A protein surface that mixes oily side chains with charged and polar ones poses a chemical problem: a binder must shield the first kind from water without burying the second unpartnered. Here such a surface spanned helices, strands and loops of 3-hydroxyacyl-ACP dehydratase from an unclassified Bacteroidota organism, and the binder was a helical miniprotein of 63 residues. Every structure and binding outcome below came from computation, with nothing measured.

Target sequence: MQINDTQILQYIPQRQPIVMIDTLVESDEVKTISSLTISPENIFCKDGVLNMPGLIENMAQTAALRVGYYCKIENKPVPIGFIGGIKNLIINNLPKIGSQINTEIILKHEVMEASIVQCYIKQNEVIIAECELKIFLIKTGN

Starting binder: EDLEELAREVRRAFRRGDDDPEERRRVVRKAIDVLEEALENGEIDEEAIELFAMLFAMLFARR

Here is the predicted structure of the unmutated complex.
Amino acid sequence: MQINDTQILQYIPQRQPIVMIDTLVESDEVKTISSLTISPENIFCKDGVLNMPGLIENMAQTAALRVGYYCKIENKPVPIGFIGGIKNLIINNLPKIGSQINTEIILKHEVMEASIVQCYIKQNEVIIAECELKIFLIKTGN
Amino acid sequence: EDLEELAREVRRAFRRGDDDPEERRRVVRKAIDVLEEALENGEIDEEAIELFAMLFAMLFARR
């Protein structure tokens, strides 16, 4: 379902200068797509491109975005998530300042308080980066 | 640079960072540079991943 919501801060705990998402583009129970236009002021930009840690953070924040969106719809507190693992990381290109990327995450497994998601960053329908992330959620009542 | 020492430096900067946002930004950039180097060298072990997650979650979850 198309959403196109730019009020991202209601769904994720991250705040400037490290917000790596402009728009929640689509979401269903399995797949979530975000978009980001790469600003020259982005703290992860170096030498005219978004660097590798920035790509990983963008994918992780998109995974957090899925959780935050569904928590908000269900009127539940948005949890804090952490990267617990990165597997099969492939980075084909570093995107240029001024360009736009779309990041798709696909939920593969959800066990207790951990999620395994497959992540793709695409630009002009070409995959420029991908990995598998393991995300841990922290219960807000502890 | 020792990742554990960097984590301590980040925590100290955030404890003080309400008074010095430029120091907080400096420490964040330092952390990003260290992680970029580790990724370029293929040094993505469990300790580096945990530090990455801790640094960015601590930086991002605080108000």

Each design was built from, and compared with, the best so far, called the working design. Changes always refer to the binder.

## Design 1

The binder with R25H, I32M and E36S, all in helix 2, was predicted to bind less avidly than the working design. R25 had grazed target I43, I32 had rested against target I43, F44 and P53, and E36 had formed a salt bridge with target K46. No reliable complex emerged, so the new contacts were unknown.

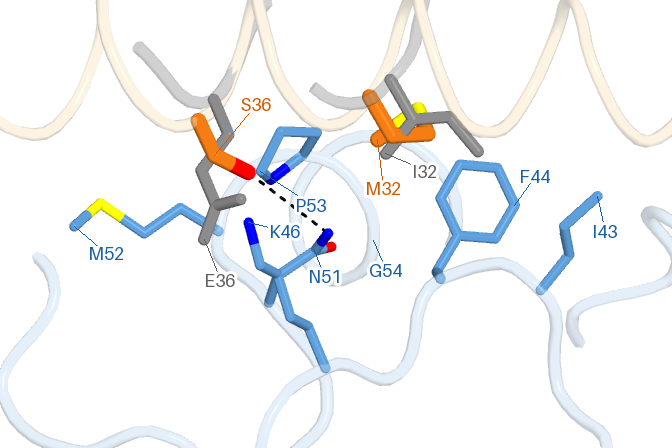
I32M and E36S near target I43, F44, K46 and P53, with old side chains gray, new ones orange and target residues blue. These views use one predicted model apiece and draw its polar contacts as dashes; the text follows the consensus of the predictions, so the two can differ.

## Design 2

The helix 3 changes F52L and A53G were computed to be about neutral for binding. Leucine kept the phenylalanine's contacts with target P53 and I56, suggesting that a ring was dispensable in this pose. Glycine only brushed target F82 and I83, where alanine had packed, while binder F56 gained contact with I83. Neither change was kept.

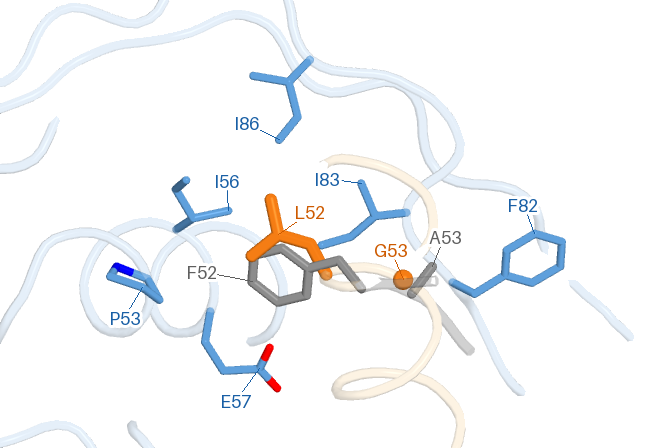
F52L and A53G beside target P53, I56, F82 and I83.

## Design 3

Carrying V28N, E40Y and F60V, the binder was predicted to be impaired in binding, and it could not be placed reliably. V28 had touched target I43, E40 target M52, and F60 target Q14 and I18. Making one nonpolar contact polar and shrinking another may have cost hydrophobic burial.

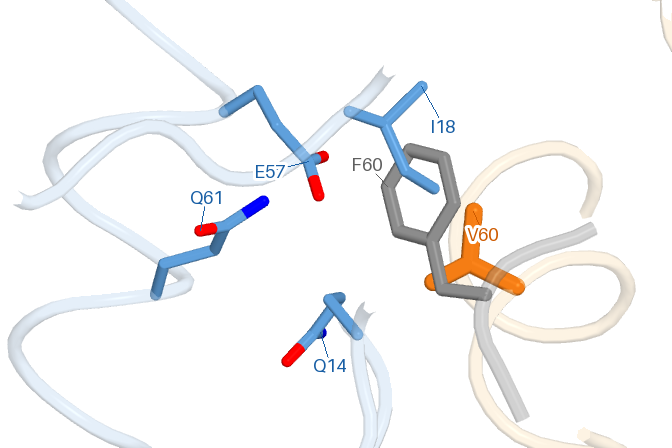
F60V near target Q14 and I18.

## Design 4

With I32E, E40F, A53V and A61M, the binder was expected to bind less avidly. Its position on the target became uncertain. Glutamate brought a charge to where I32 had met target I43, F44 and P53, a plausible penalty, though the other three changes could also have contributed.

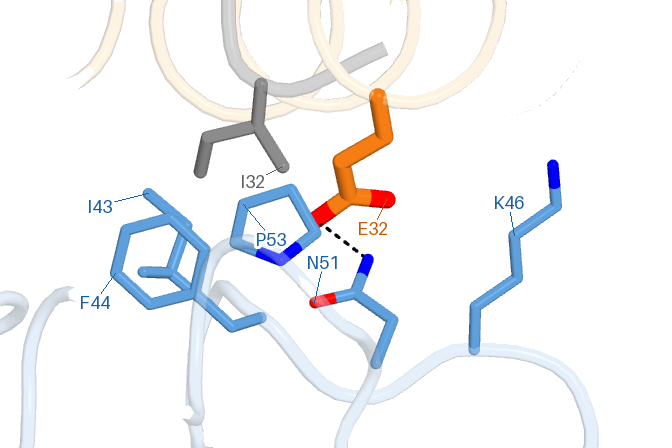
I32E beside target I43, F44 and P53.

## Design 5

Together, E36D, I49H, A53I and F56K were modelled as destabilizing for binding, with no dependable complex. I49 had lain along the target strand from I83 to I86, and F56 against target E57. Lysine might have paired with that glutamate, but the set as a whole traded two large hydrophobic groups for polar ones.

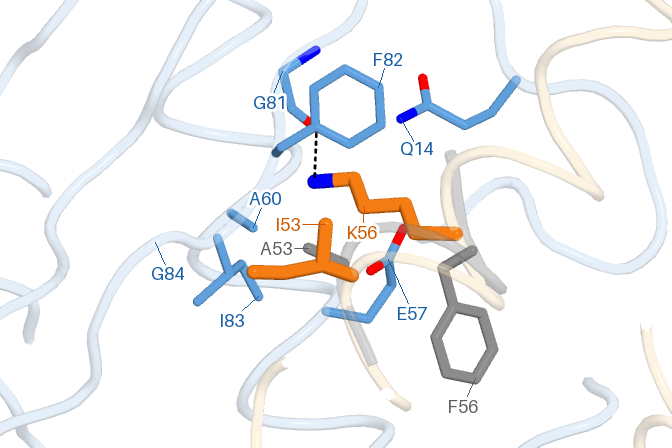
F56K and A53I near target E57, F82 and I83.

## Design 6

Carrying E36L, F52Y and A53F, the binder was impaired in predicted binding and found no settled pose. Leucine could not maintain the salt bridge to target K46, tyrosine added a hydroxyl near target P53 and I56, and phenylalanine replaced a methyl beside target F82 and I83. Crowding was one possible cause.

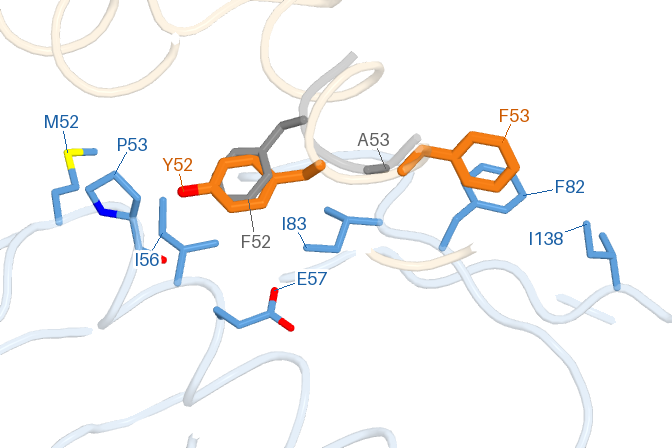
F52Y and A53F among target P53, I56, F82 and I83.

## Design 7

The binder with E50V, L51A, A53I and A57L, all in helix 3, was predicted to bind far more avidly, and it became the working design. The pose shifted. Where E50 had made no lasting contact, valine lay on target I83, G85 and I86. Position 53 moved from target F82 and I83 to I56. L57 reached target P13 and Q14, whereas alanine had only skimmed target F82. Position 51 stayed out of the interface.

Broader nonpolar coverage probably helped, and binder E46 also came against target I86 and K87. A53I had appeared in design 5 with the opposite outcome, so the accompanying changes mattered.

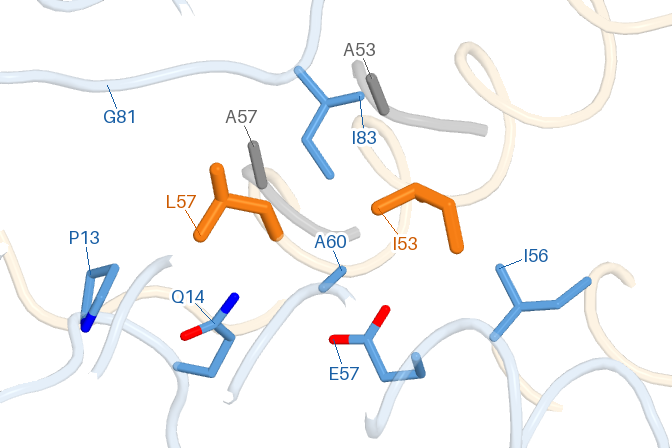
A53I and A57L near target P13, Q14, I56 and I83.

## Design 8

The set R29K, L35P, I53G and A61K was computed to be strongly destabilizing for binding, and no convincing complex remained. L35 had touched target P53, and I53 target I56. Proline breaks a helix's backbone hydrogen bonding and glycine favors disorder, so both contacting helices may have suffered.

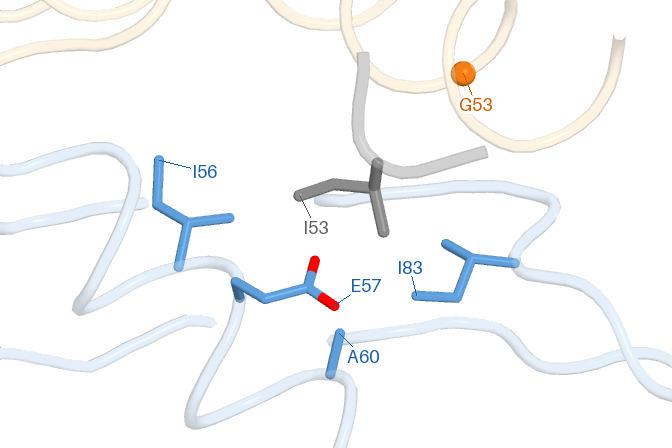
I53G near target I56, A60 and I83, with the variant laid onto the earlier pose.

## Design 9

Carrying E36D and F56A, the binder was improved in predicted binding, and both changes were kept. The shorter D36 gave up the salt bridge to target K46 but stayed against target N51 and P53. F56 had pressed on target F44 and E57, whereas alanine just brushed target I18 and E57. Removing the ring may have let neighbors settle, since binder F52 gained target F44 and P53, and binder I53 gained target A60. Neither change was tested alone.

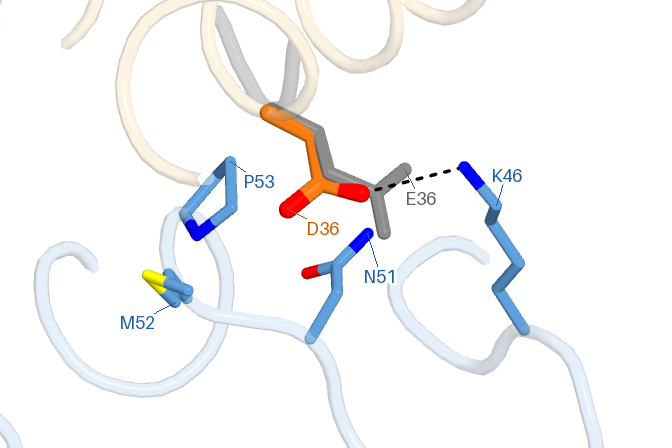
E36D beside target K46, N51 and P53.

## Design 10

The binder with L35Q, F60K and A61K was expected to bind far less avidly. It had no trustworthy pose. L35 had covered target P53, while F60 had covered target P17 and I18 and made a backbone hydrogen bond with target R15. Polar replacements probably suited these oily patches poorly, and R15 may have repelled the lysines.

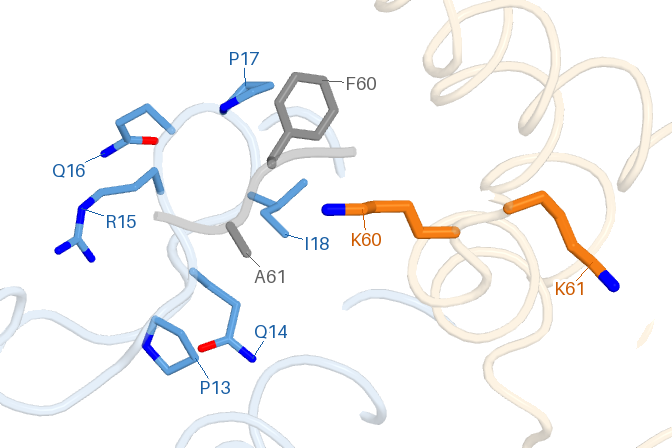
F60K and A61K near target R15, P17 and I18, with the variant laid onto the earlier pose.

## Design 11

For I32T, L39I and F52L, the computed verdict was a large destabilization of binding, without a reliable complex. The original residues had all touched target P53, along with parts of the patch formed by target I43, F44 and M52. Smaller or differently branched side chains may have loosened this cluster. F52L had been tolerated in design 2, but before the pose shifted.

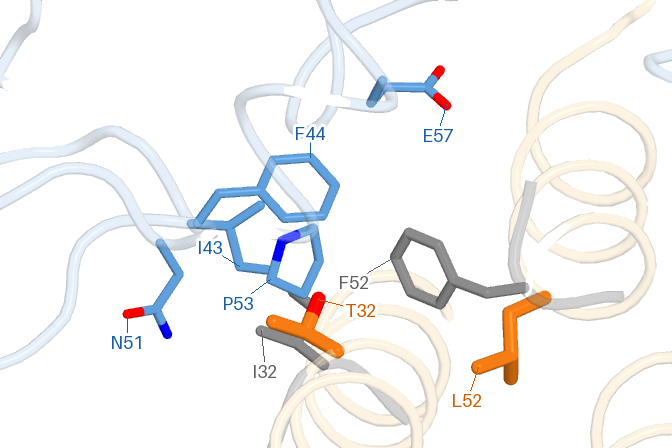
I32T and F52L around target I43, F44 and P53.

## Design 12

Carrying L35M and L57M, the binder was predicted to be impaired in binding. M35 still met target P53, and M57 still met target P13 and Q14, so the contacts did not explain the decline. Methionine's greater flexibility might have made it costlier to hold in place.

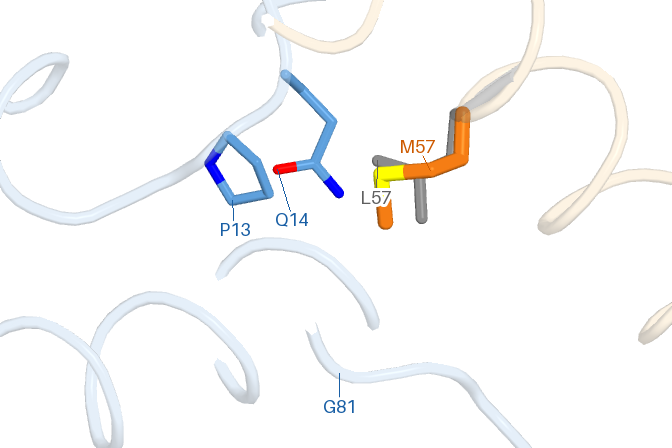
L57M beside target P13 and Q14.

## Design 13

With D36A, I53R, M54H and A61L, the binder was modelled as binding far less avidly. The pose shifted, and position 53 left target I56, A60 and I83 for F82, which position 54 no longer touched. A36 lost target N51, and L61 made no lasting contact. Arginine probably could not occupy the nonpolar hollow that isoleucine had filled.

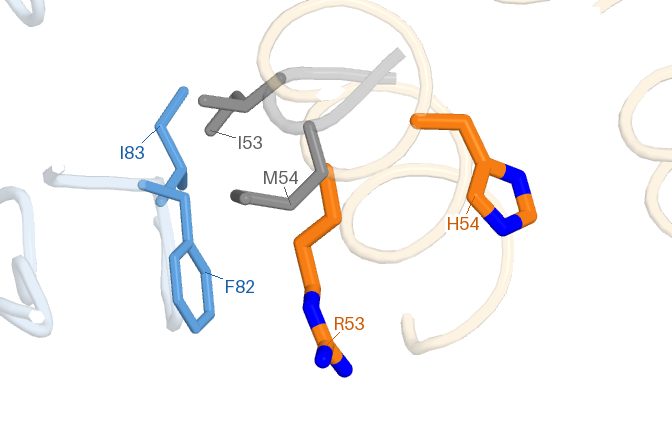
I53R and M54H near target F82 and I83, with the old binder laid onto the new pose.

## Design 14

The changes I32Y, D36Y and R62L were predicted to destabilize binding severely, leaving the pose unresolved. Two bulky tyrosines may have crowded the region around target F44, N51 and P53. Also replaced was R62, in the binder's tail, which had lain against target R15 and made a backbone hydrogen bond with target P13.

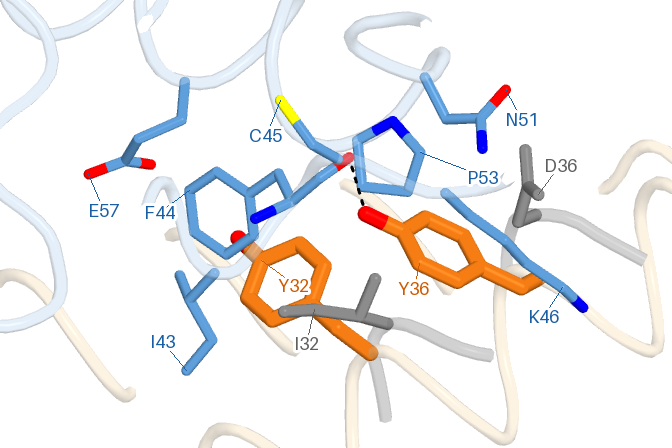
I32Y and D36Y near target I43, F44, N51 and P53.

## Design 15

Carrying I32F, I49N and F52W, the binder was greatly impaired in computed binding and could not be positioned with confidence. Larger rings replaced two side chains that had shared target F44 and P53, and a polar amide replaced I49, which had touched target I56 and I86. Either crowding or lost hydrophobic contact could have been responsible.

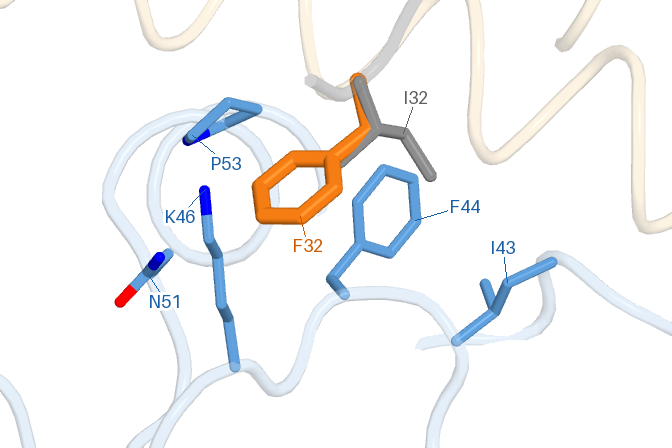
I32F beside target I43, F44 and P53.

## Design 16

The binder with F60Y, A61V and R62F was predicted to bind far less avidly. Y60 stayed on target P17 and I18, and V61 touched target P13, but the backbone hydrogen bonds from position 60 to target R15 and from position 62 to P13 both disappeared. F62 made no lasting contact. Arginine had apparently held the tail better, despite lying close to the like charge of R15.

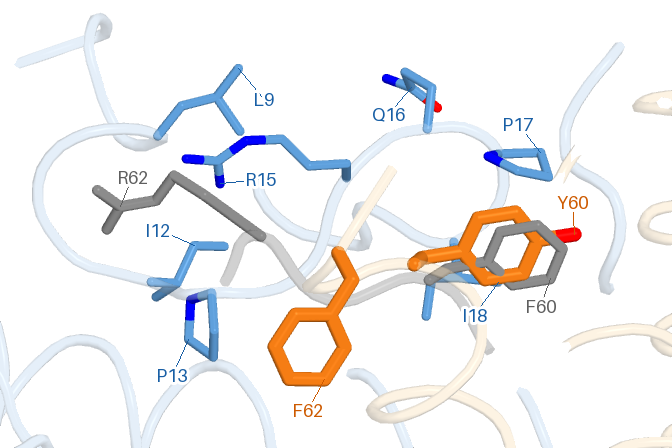
F60Y and R62F near target P13, R15, P17 and I18.

## Design 17

The helix 2 changes R29L, A38K and E40Q were computed to be stabilizing for binding, and all three entered the working design. Position 29 loosened its contact with target I43, position 40 did likewise with target M52, and position 38 stayed off the target. Binder F52 also lost target P53. These contacts did not account for the gain.

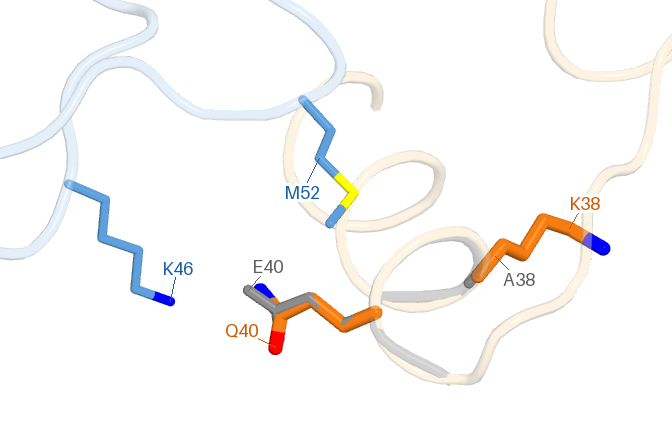
E40Q and A38K with target K46 and M52.

## Design 18

Carrying L35I, E46D and R63Q, the binder was heavily impaired in predicted binding. I35 still touched target P53, and position 63 remained uninvolved. D46, one methylene shorter than glutamate, hardly reached target I86. Binder I53 lost target A60 and binder L57 lost target P13, suggesting that helix 3 sat less snugly.

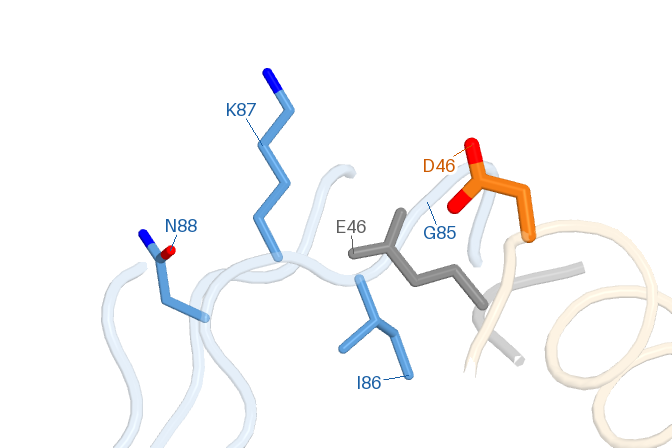
E46D near target I86 and K87.

## Design 19

The binder with E46D and R62I was expected to bind far less avidly. D46 lost target I86 entirely, and I62 kept neither the hydrogen bond to target P13 nor the contact with target R15. Binder I49, F52 and I53 also lost contacts, so helix 3 may have loosened from both ends.

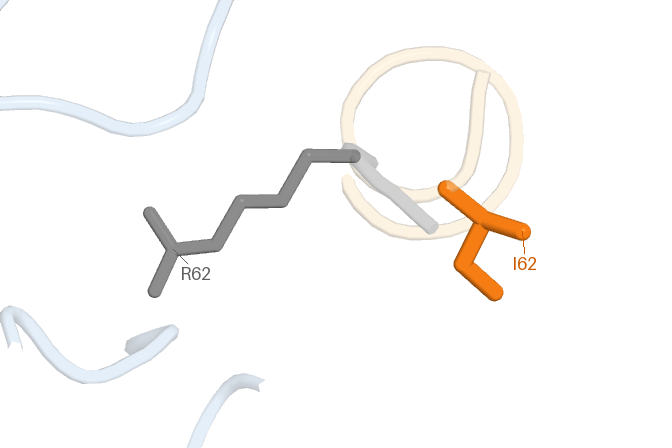
R62I, with the old binder laid onto the new pose and no target residue close enough to draw.

## What the predictions favored

The best binder was design 17, which accumulated the changes of designs 7, 9 and 17. It had a confidently modelled interface and was predicted to bind far better than the start.

Final binder: EDLEELAREVRRAFRRGDDDPEERRRVVLKAIDVLDEKLQNGEIDEEAIVAFIMLALMLFARR

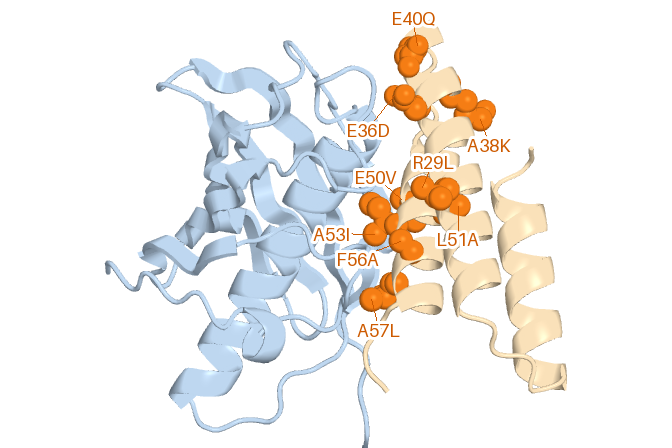
The whole final complex, with the target pale blue, the binder pale orange and side chains that differ from the start as orange spheres.

The predictions favored a largely nonpolar face of closely fitted side chains. On binder helix 2, aliphatic I32, L35 and L39 surrounded target P53, with the short D36 beside target N51. On helix 3, branched I49, V50 and I53 covered target I56, A60 and the strand from I83 to I86. Binder F52 met target F44, M54 met target F82, and L57 met target P13 and Q14, while a small alanine sufficed at 56.

At the edges, the predictions favored the reach of binder E46 toward target I86, the ring of F60 on target P17 and I18, and arginine at 62, with backbone hydrogen bonds from 60 and 62 to the target loop. The salt bridge to target K46 was dispensable.

Because changes always came in groups, the warnings remained inferences. The predictions disfavored polar or charged groups at binder positions 32, 35, 49, 53 and 60, larger rings at 32 and 52, proline within helix 2, a shorter acid at 46, and hydrophobic replacements for R62.